Researcher: The binder covers a mostly helical surface of a DUF2218 domain-containing protein from Roseobacteraceae, where positive side chains lie alongside histidines and hydrophobic residues.

The target is: MQLHSTFSTQRGGRYLSALCHHFGRKVEAWCDADTGWVTFPFGRCDLKQDVSGLRLVISATSQADLDRVVQVVTSHLERFAFLEHPELEWNHPAETSPSAMSEPTPHH

The starting design, a 92-residue minibinder, is: MSEEALKLLEEIRKNARKLANKQLSKLEPGSPEYELIEEVRDSIEDDVDQLTDYIKDGDEEGYEQFLEYFSKMLPKHLYFLKNFSEVIKRAQ

Co-folded model of the target and the binder:
Amino acid sequence: MQLHSTFSTQRGGRYLSALCHHFGRKVEAWCDADTGWVTFPFGRCDLKQDVSGLRLVISATSQADLDRVVQVVTSHLERFAFLEHPELEWNHPAETSPSAMSEPTPHH
Amino acid sequence: MSEEALKLLEEIRKNARKLANKQLSKLEPGSPEYELIEEVRDSIEDDVDQLTDYIKDGDEEGYEQFLEYFSKMLPKHLYFLKNFSEVIKRAQ
Repeated sequence: MQLHSTFSTQRGGRYLSALCHHFGRKVEAWCDADTGWVTFPFGRCDLKQDVSGLRLVISATSQADLDRVVQVVTSHLERFAFLEHPELEWNHPAETSPSAMSEPTPHH
Repeated sequence: MSEEALKLLEEIRKNARKLANKQLSKLEPGSPEYELIEEVRDSIEDDVDQLTDYIKDGDEEGYEQFLEYFSKMLPKHLYFLKNFSEVIKRAQ
């Protein structure tokens, strides 16, 4: 099960690093300048940033765990980006959620 | 100037760690109280990291705006760390 969100910002790299380093104190996490991920016991968050902003992809095996990842990530991003007033909208793939993500990635 | 800010931020980090670790040494790892103290310590760490990075990136606007937020939150976090036993006692 997955949800996606995008936050438009010029500081995407900073928030990516902040999220990964913060959670990395307790769980397995990693990032470079443009990508990162965090693995919670109850789910996962993948991050990418570019000049337009920060993209987040959240994954979990149950709706309850998906909601936990959403809440944890959203609350921390809102704190790090307090002055930009992020308003995250989490969108799920429609009825074809696995197919929407399964297109071959261009970076083989 | 920016070197002085970096030194002050590092002192804040060290003080927050000292206060938090004093409380953590009295608490059962994994307990709700232990996790509350860890969360406050980590919040201060994150804020110091953010301010440090704004300085290093030369993002003066980001630094000034986030510093205003930090200046309001840090006293509340330090009070919590210093007075944890009293705070928990009042909350029952």

How do they meet?

Modeller: Mainly through the binder's second helix. Its D46 hydrogen-bonds to target H22, rests against H22 and F80, and forms salt bridges with R25 and R79. Other acidic binder residues pair with target R11, R14, R25, K26 and R79, while the third helix lies against target F82 and L83. Every structure and outcome here is computed, with a predicted interface score standing in for any assay.

Researcher: What happens when the binder takes D46E and D47Y?

Modeller: The variant is inferior by the score. It has no reliable pose, so its contacts are unknown. On the second helix, one mutation lengthens the well-connected D46 and the other removes the charge that pairs with target R79. Either could be responsible.

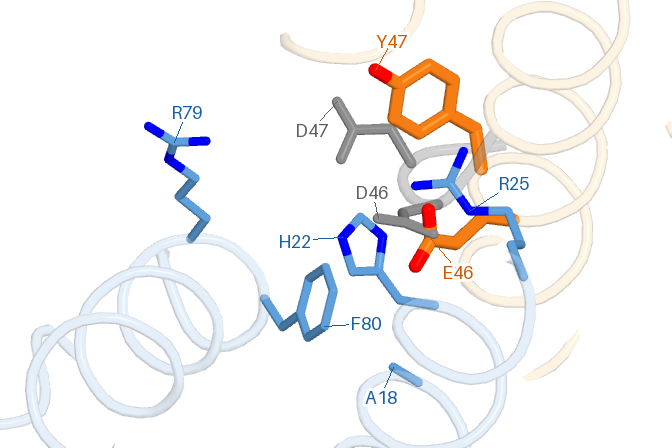
D46E and D47Y near target H22, R25, R79 and F80, with old side chains gray, new ones orange and target residues blue. Dashes in these pictures mark polar contacts in a single prediction; the text goes by what most predictions agree on, which may be fewer bonds.

Researcher: And S43T?

Modeller: The score is about the same. This second-helix serine only grazes target R79, whereas threonine, with its extra methyl group, rests against it. The added contact brings no evident benefit, and the starting design stays.

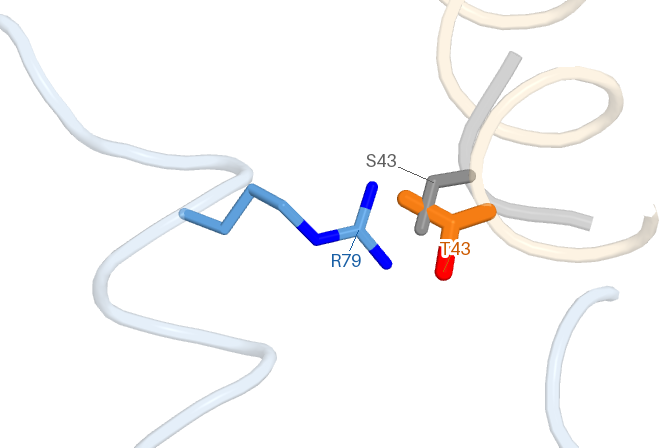
S43T beside target R79.

Researcher: What about D53Q?

Modeller: It makes no real difference to predicted binding. Further along the same helix, neutral glutamine gives up aspartate's salt bridge to target R14 and hardly reaches it. Binder D57 also pairs with R14, which may cushion the loss.

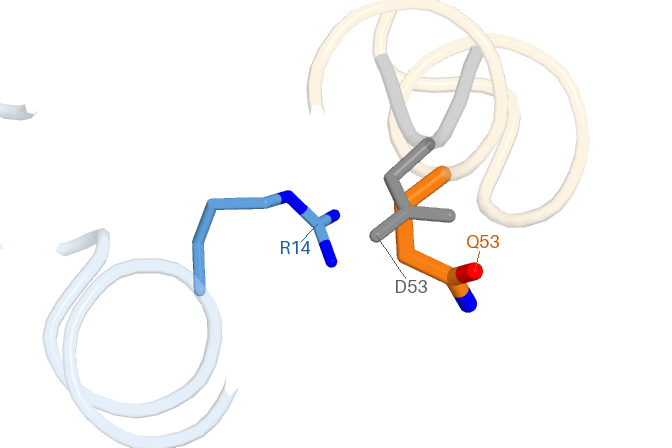
D53Q beside target R14.

Researcher: How do D46E, D49E and D57L fare together?

Modeller: They come out level by the score, and are not kept. The binder shifts position. Of its old partners, position 46 retains only a nonpolar contact with target H22. E49 still pairs with target R25, but L57 cannot pair with R14, and binder Q50 loses its contacts. New salt bridges, from binder D59 to target R14 and from E61 to R11 and R14, may compensate.

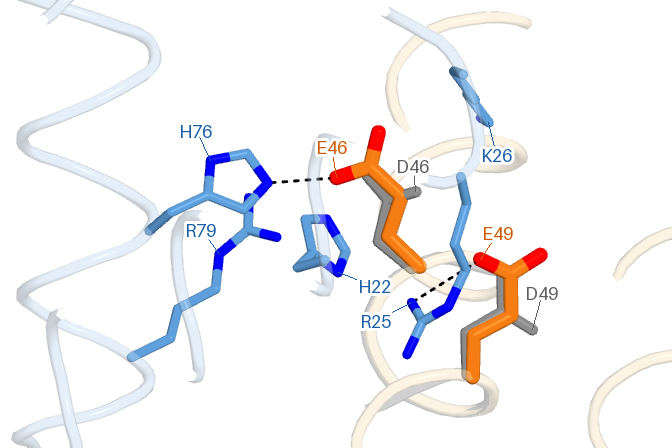
D46E and D49E near target H22, R25 and R79, with the old binder laid onto the new pose.

Researcher: What do D46S, Y54K and D59I do?

Modeller: They give a poorer predicted binder. No dependable pose emerges. Two acids disappear, including D59, which reaches target R11 from the loop after the second helix. Lysine also replaces a tyrosine lying against target R11 and R14. A more positive binder plausibly suits these arginines less well.

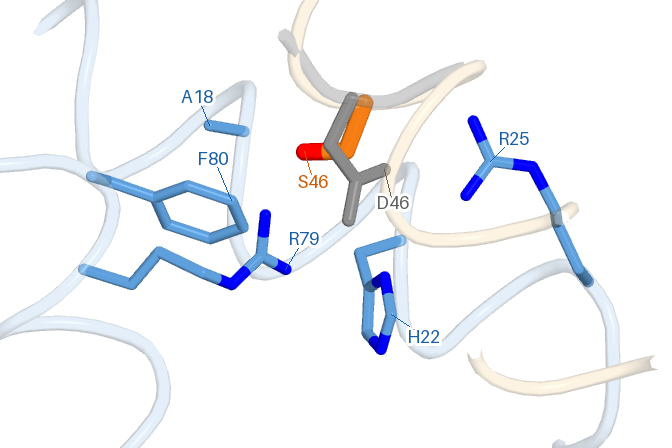
D46S near target H22, R25, R79 and F80, with the variant laid onto the earlier design's pose.

Researcher: And D46N with E61Q?

Modeller: That pair is expected to hurt. Again the placement is uncertain. Both mutations trade an acid for a neutral amide of similar shape. Binder E61, on the third helix, only brushes target R11, so the charge D46 offers to target R25 and R79 is the likelier loss, though the pair cannot prove it.

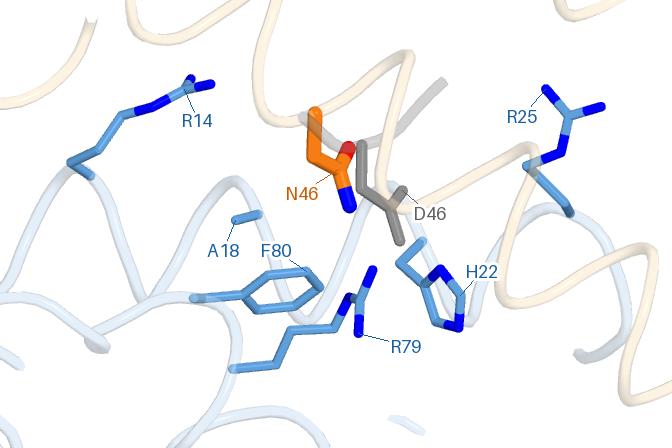
D46N near target H22, R25, R79 and F80.

Researcher: What comes of Q50M with Y69R?

Modeller: This variant is far superior by the score and becomes the best design so far. On the second helix, Q50 touches target R14 and hydrogen-bonds to the backbone of F80. Methionine gives up that bond but nestles against R14, Y15 and F80, a good setting for a flexible nonpolar chain. On the third helix, R69 keeps tyrosine's contact with target F82 and adds a hydrogen bond to the backbone of R79, despite their nearby like charges. Binder F66 now meets target F82 too. The two mutations' shares cannot be separated.

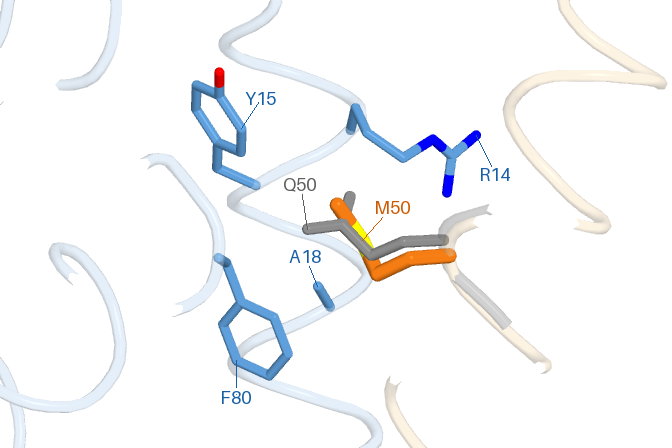
Q50M among target R14, Y15, A18 and F80.

Researcher: Building on that, what about I37V and D59E?

Modeller: The result is a far poorer predicted binder. Neither residue at position 37, on the second helix, holds a steady target contact. In the loop, the longer E59 pairs with both target R11 and R14, while binder D53 loses its bridge to R14. The acids may compete, but the contacts do not explain so large a drop.

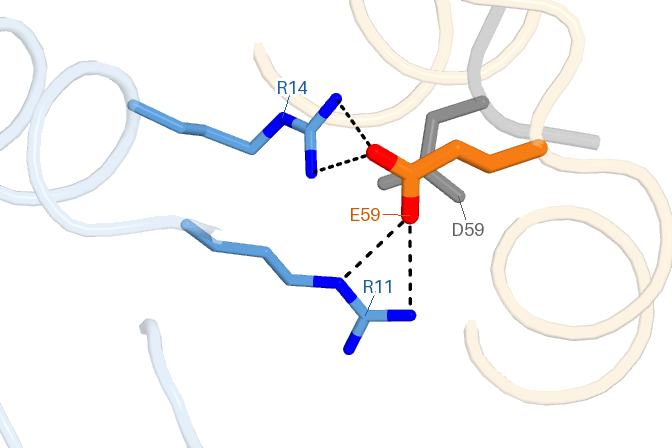
D59E beside target R11 and R14.

Researcher: How about D46S, Y54I and R69L?

Modeller: By the score, they are inferior to the best design so far. S46 hydrogen-bonds to target H22 and R25 but cannot form salt bridges. I54 touches target R14 without reaching R11, and L69 keeps F82 but loses the backbone bond to R79. Elsewhere, binder M50 leaves target Y15, D53 leaves R14, and binder R13 approaches the like-charged R25. A new bridge from binder D42 to target K26 apparently cannot offset all this.

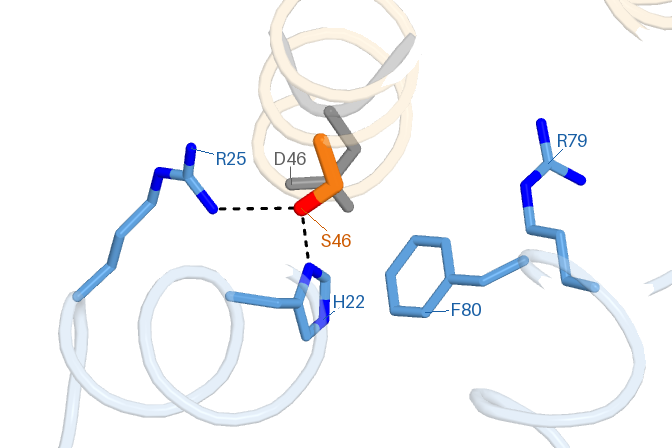
D46S near target H22, R25, R79 and F80.

Researcher: What of S25E, S43A and F70M?

Modeller: Predicted binding is essentially unchanged, so they are left behind. Binder positions 25 and 70, on the first and third helices, have no steady target contact before or after. Alanine at 43 skims target R79 as serine does. Binder E61 gains a bridge to target R11, without evident effect.

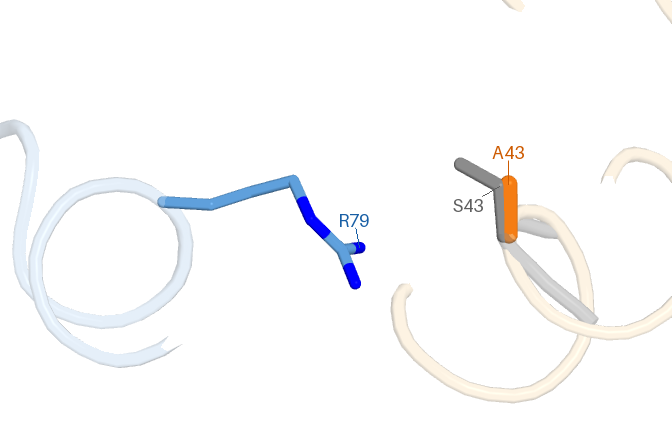
S43A beside target R79.

Researcher: And D46E paired with D49Y?

Modeller: They are expected to hurt considerably. The binder cannot be placed with confidence. Tyrosine puts a bulky ring where aspartate pairs with target R25, and glutamate may misplace the charge at 46. D46E also appears in the level, shifted variant, so its effect may depend on its neighbors.

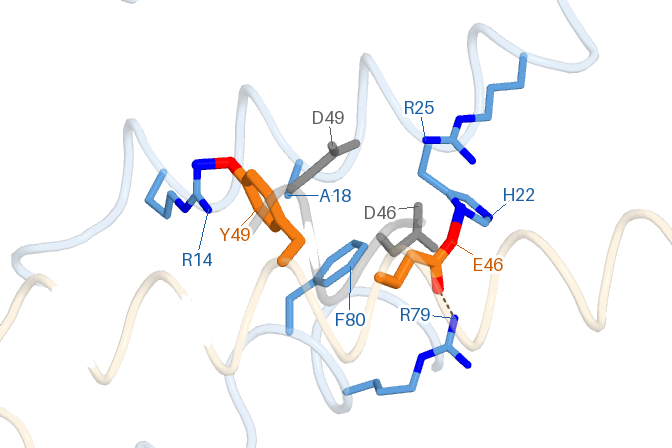
D46E and D49Y near target H22, R25, R79 and F80.

Researcher: What happens with E45D, D59G and R69Y?

Modeller: The variant is far inferior by the score. With no trustworthy pose, only the old contacts offer clues. E45, on the second helix, just grazes target R25. Glycine removes the loop's charge facing target R11, and restoring tyrosine removes the arginine that bonds to the backbone of target R79. Either loss could matter.

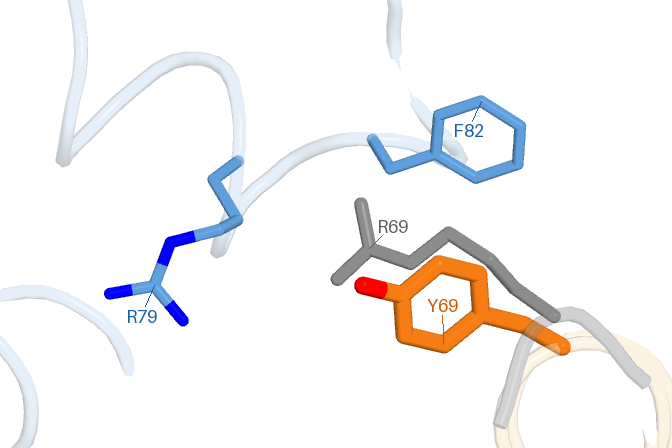
R69Y near target R79 and F82.

Researcher: And E45I, E61K and R69H?

Modeller: These make a poorer predicted binder. Positions 45 and 61 remain on the fringes of target R25 and R11, but one loses its negative charge and the other turns positive, which probably suits arginines less. H69 still lies against target F82 but lacks the backbone bond to R79.

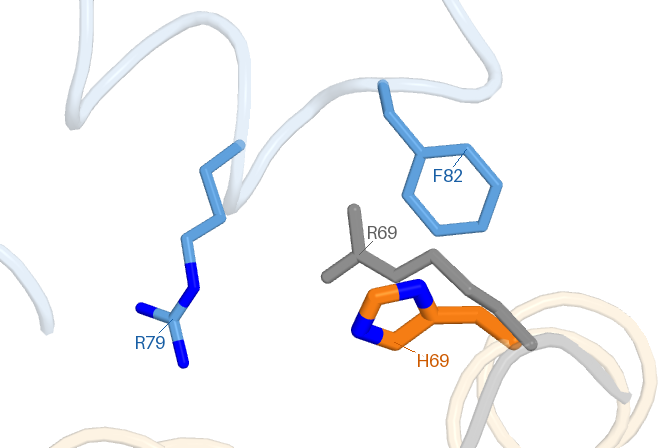
R69H near target R79 and F82.

Researcher: How does E45D do with D59S?

Modeller: The pair is expected to hurt a great deal. D45 remains marginal to target R25, while S59 loses the bridge to R11. Binder D53 also comes away from target R14, and M50 from Y15, although D42 gains a bridge to K26. The loop aspartate may help hold that end of the interface in place.

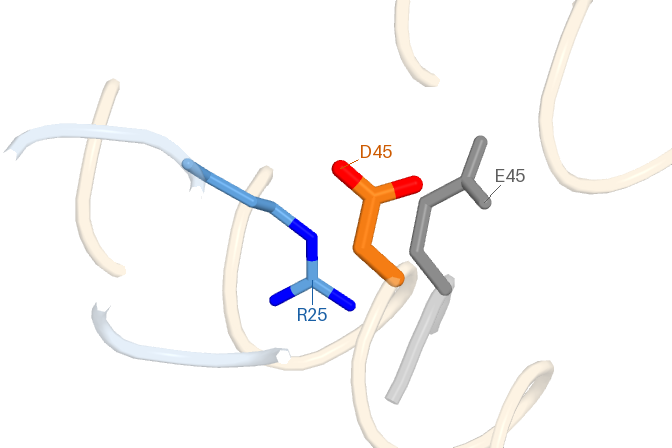
E45D beside target R25.

Researcher: What about E45Q, D57V and Q65M?

Modeller: Together they are much inferior by the score. Q45 settles against target R25, whose salt bridge passes from binder D49 to D42. V57 loses the bridge to target R14, and M65, on the third helix, touches L83 as glutamine does. Losing two acids may be costly, though the level variant with D57L also lacks the bridge from 57.

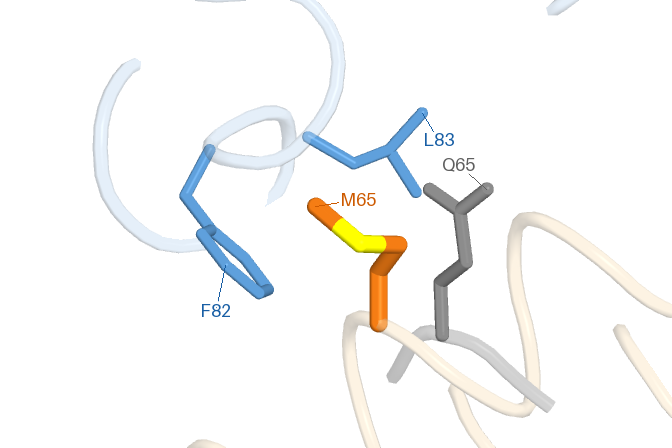
Q65M near target F82 and L83.

Researcher: And E45D with F66Y and E68K?

Modeller: This is a better predicted binder, and all three mutations carry forward. D45 still only skirts target R25. On the third helix, Y66 lies against target F82 as phenylalanine does, and position 68 has no steady target contact either way. Binder E61 gains a bridge to target R11 as Y54 leaves it. These small changes do not clearly explain the gain. They do show that E45D can be tolerated, which points toward its companions in the earlier losses.

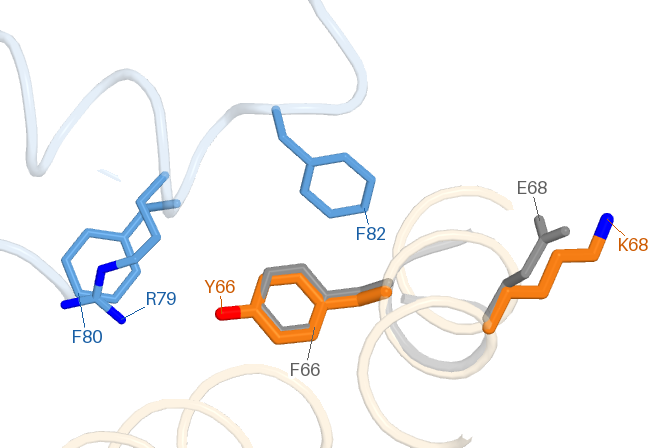
F66Y and E68K, with target R79, F80 and F82.

Researcher: What does D49N do on that background?

Modeller: It is expected to help, and is kept. Aspartate at 49 pairs with target R25, whereas asparagine hydrogen-bonds to target H21, and binder D45 now bridges to R25. This mutation comes alone, so the gain is its own. It plausibly adds a partner while leaving R25 well supplied with acids.

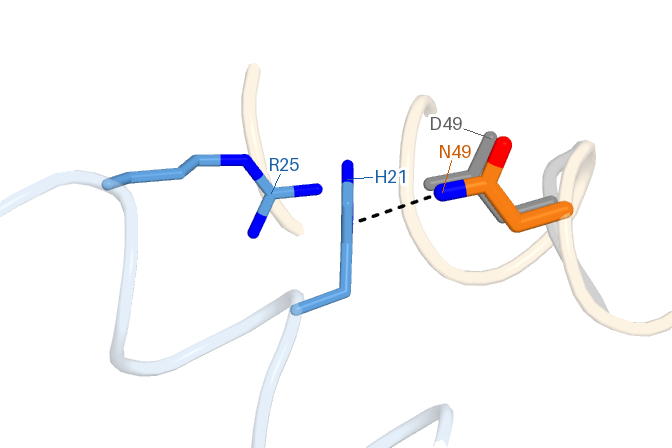
D49N near target H21 and R25.

Researcher: Which design is best overall?

Modeller: That one, carrying E45D, D49N, Q50M, F66Y, E68K and Y69R. It is a far better predicted binder than the start, with a confidently modelled interface.

Its sequence is: MSEEALKLLEEIRKNARKLANKQLSKLEPGSPEYELIEEVRDSIDDDVNMLTDYIKDGDEEGYEQYLKRFSKMLPKHLYFLKNFSEVIKRAQ

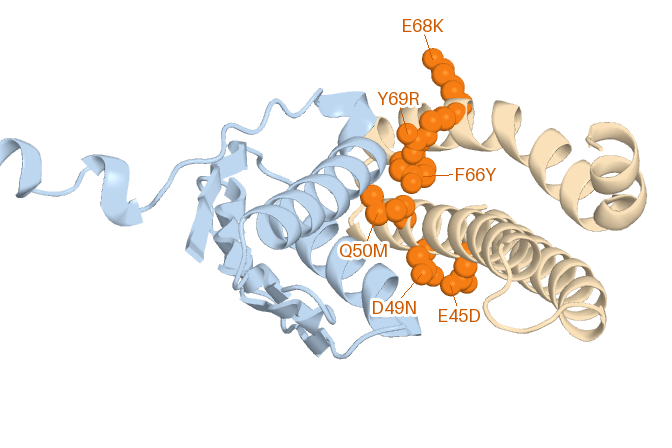
The whole final complex, with the target pale blue, the binder pale orange and side chains that differ from the start as orange spheres.

Researcher: So what does this target want from a binder?

Modeller: The predictions favor an acidic helix with well-placed neutral residues. Binder D46 is central, contacting target H22, R25, R79 and F80. Binder D42 and D45 pair with target R25, E38 with K26, D53 and D57 with R14, and D59 and E61 with R11. At binder position 49, a small amide that reaches target H21 is preferred once D45 is available.

The largest predicted gain pairs methionine at 50, against target R14, Y15 and F80, with arginine at 69, which lies on target F82 and bonds to the backbone of R79. An aromatic ring at binder position 66 and glutamine at 65 cover target F82 and L83.

The predictions argue against replacing binder D46, D59 or R69. No change at 46 comes with a gain, and every variant replacing D59 or R69 is poorer, although other mutations always accompany them. Removing several acids at once also looks risky, while small changes at binder position 43 make little difference.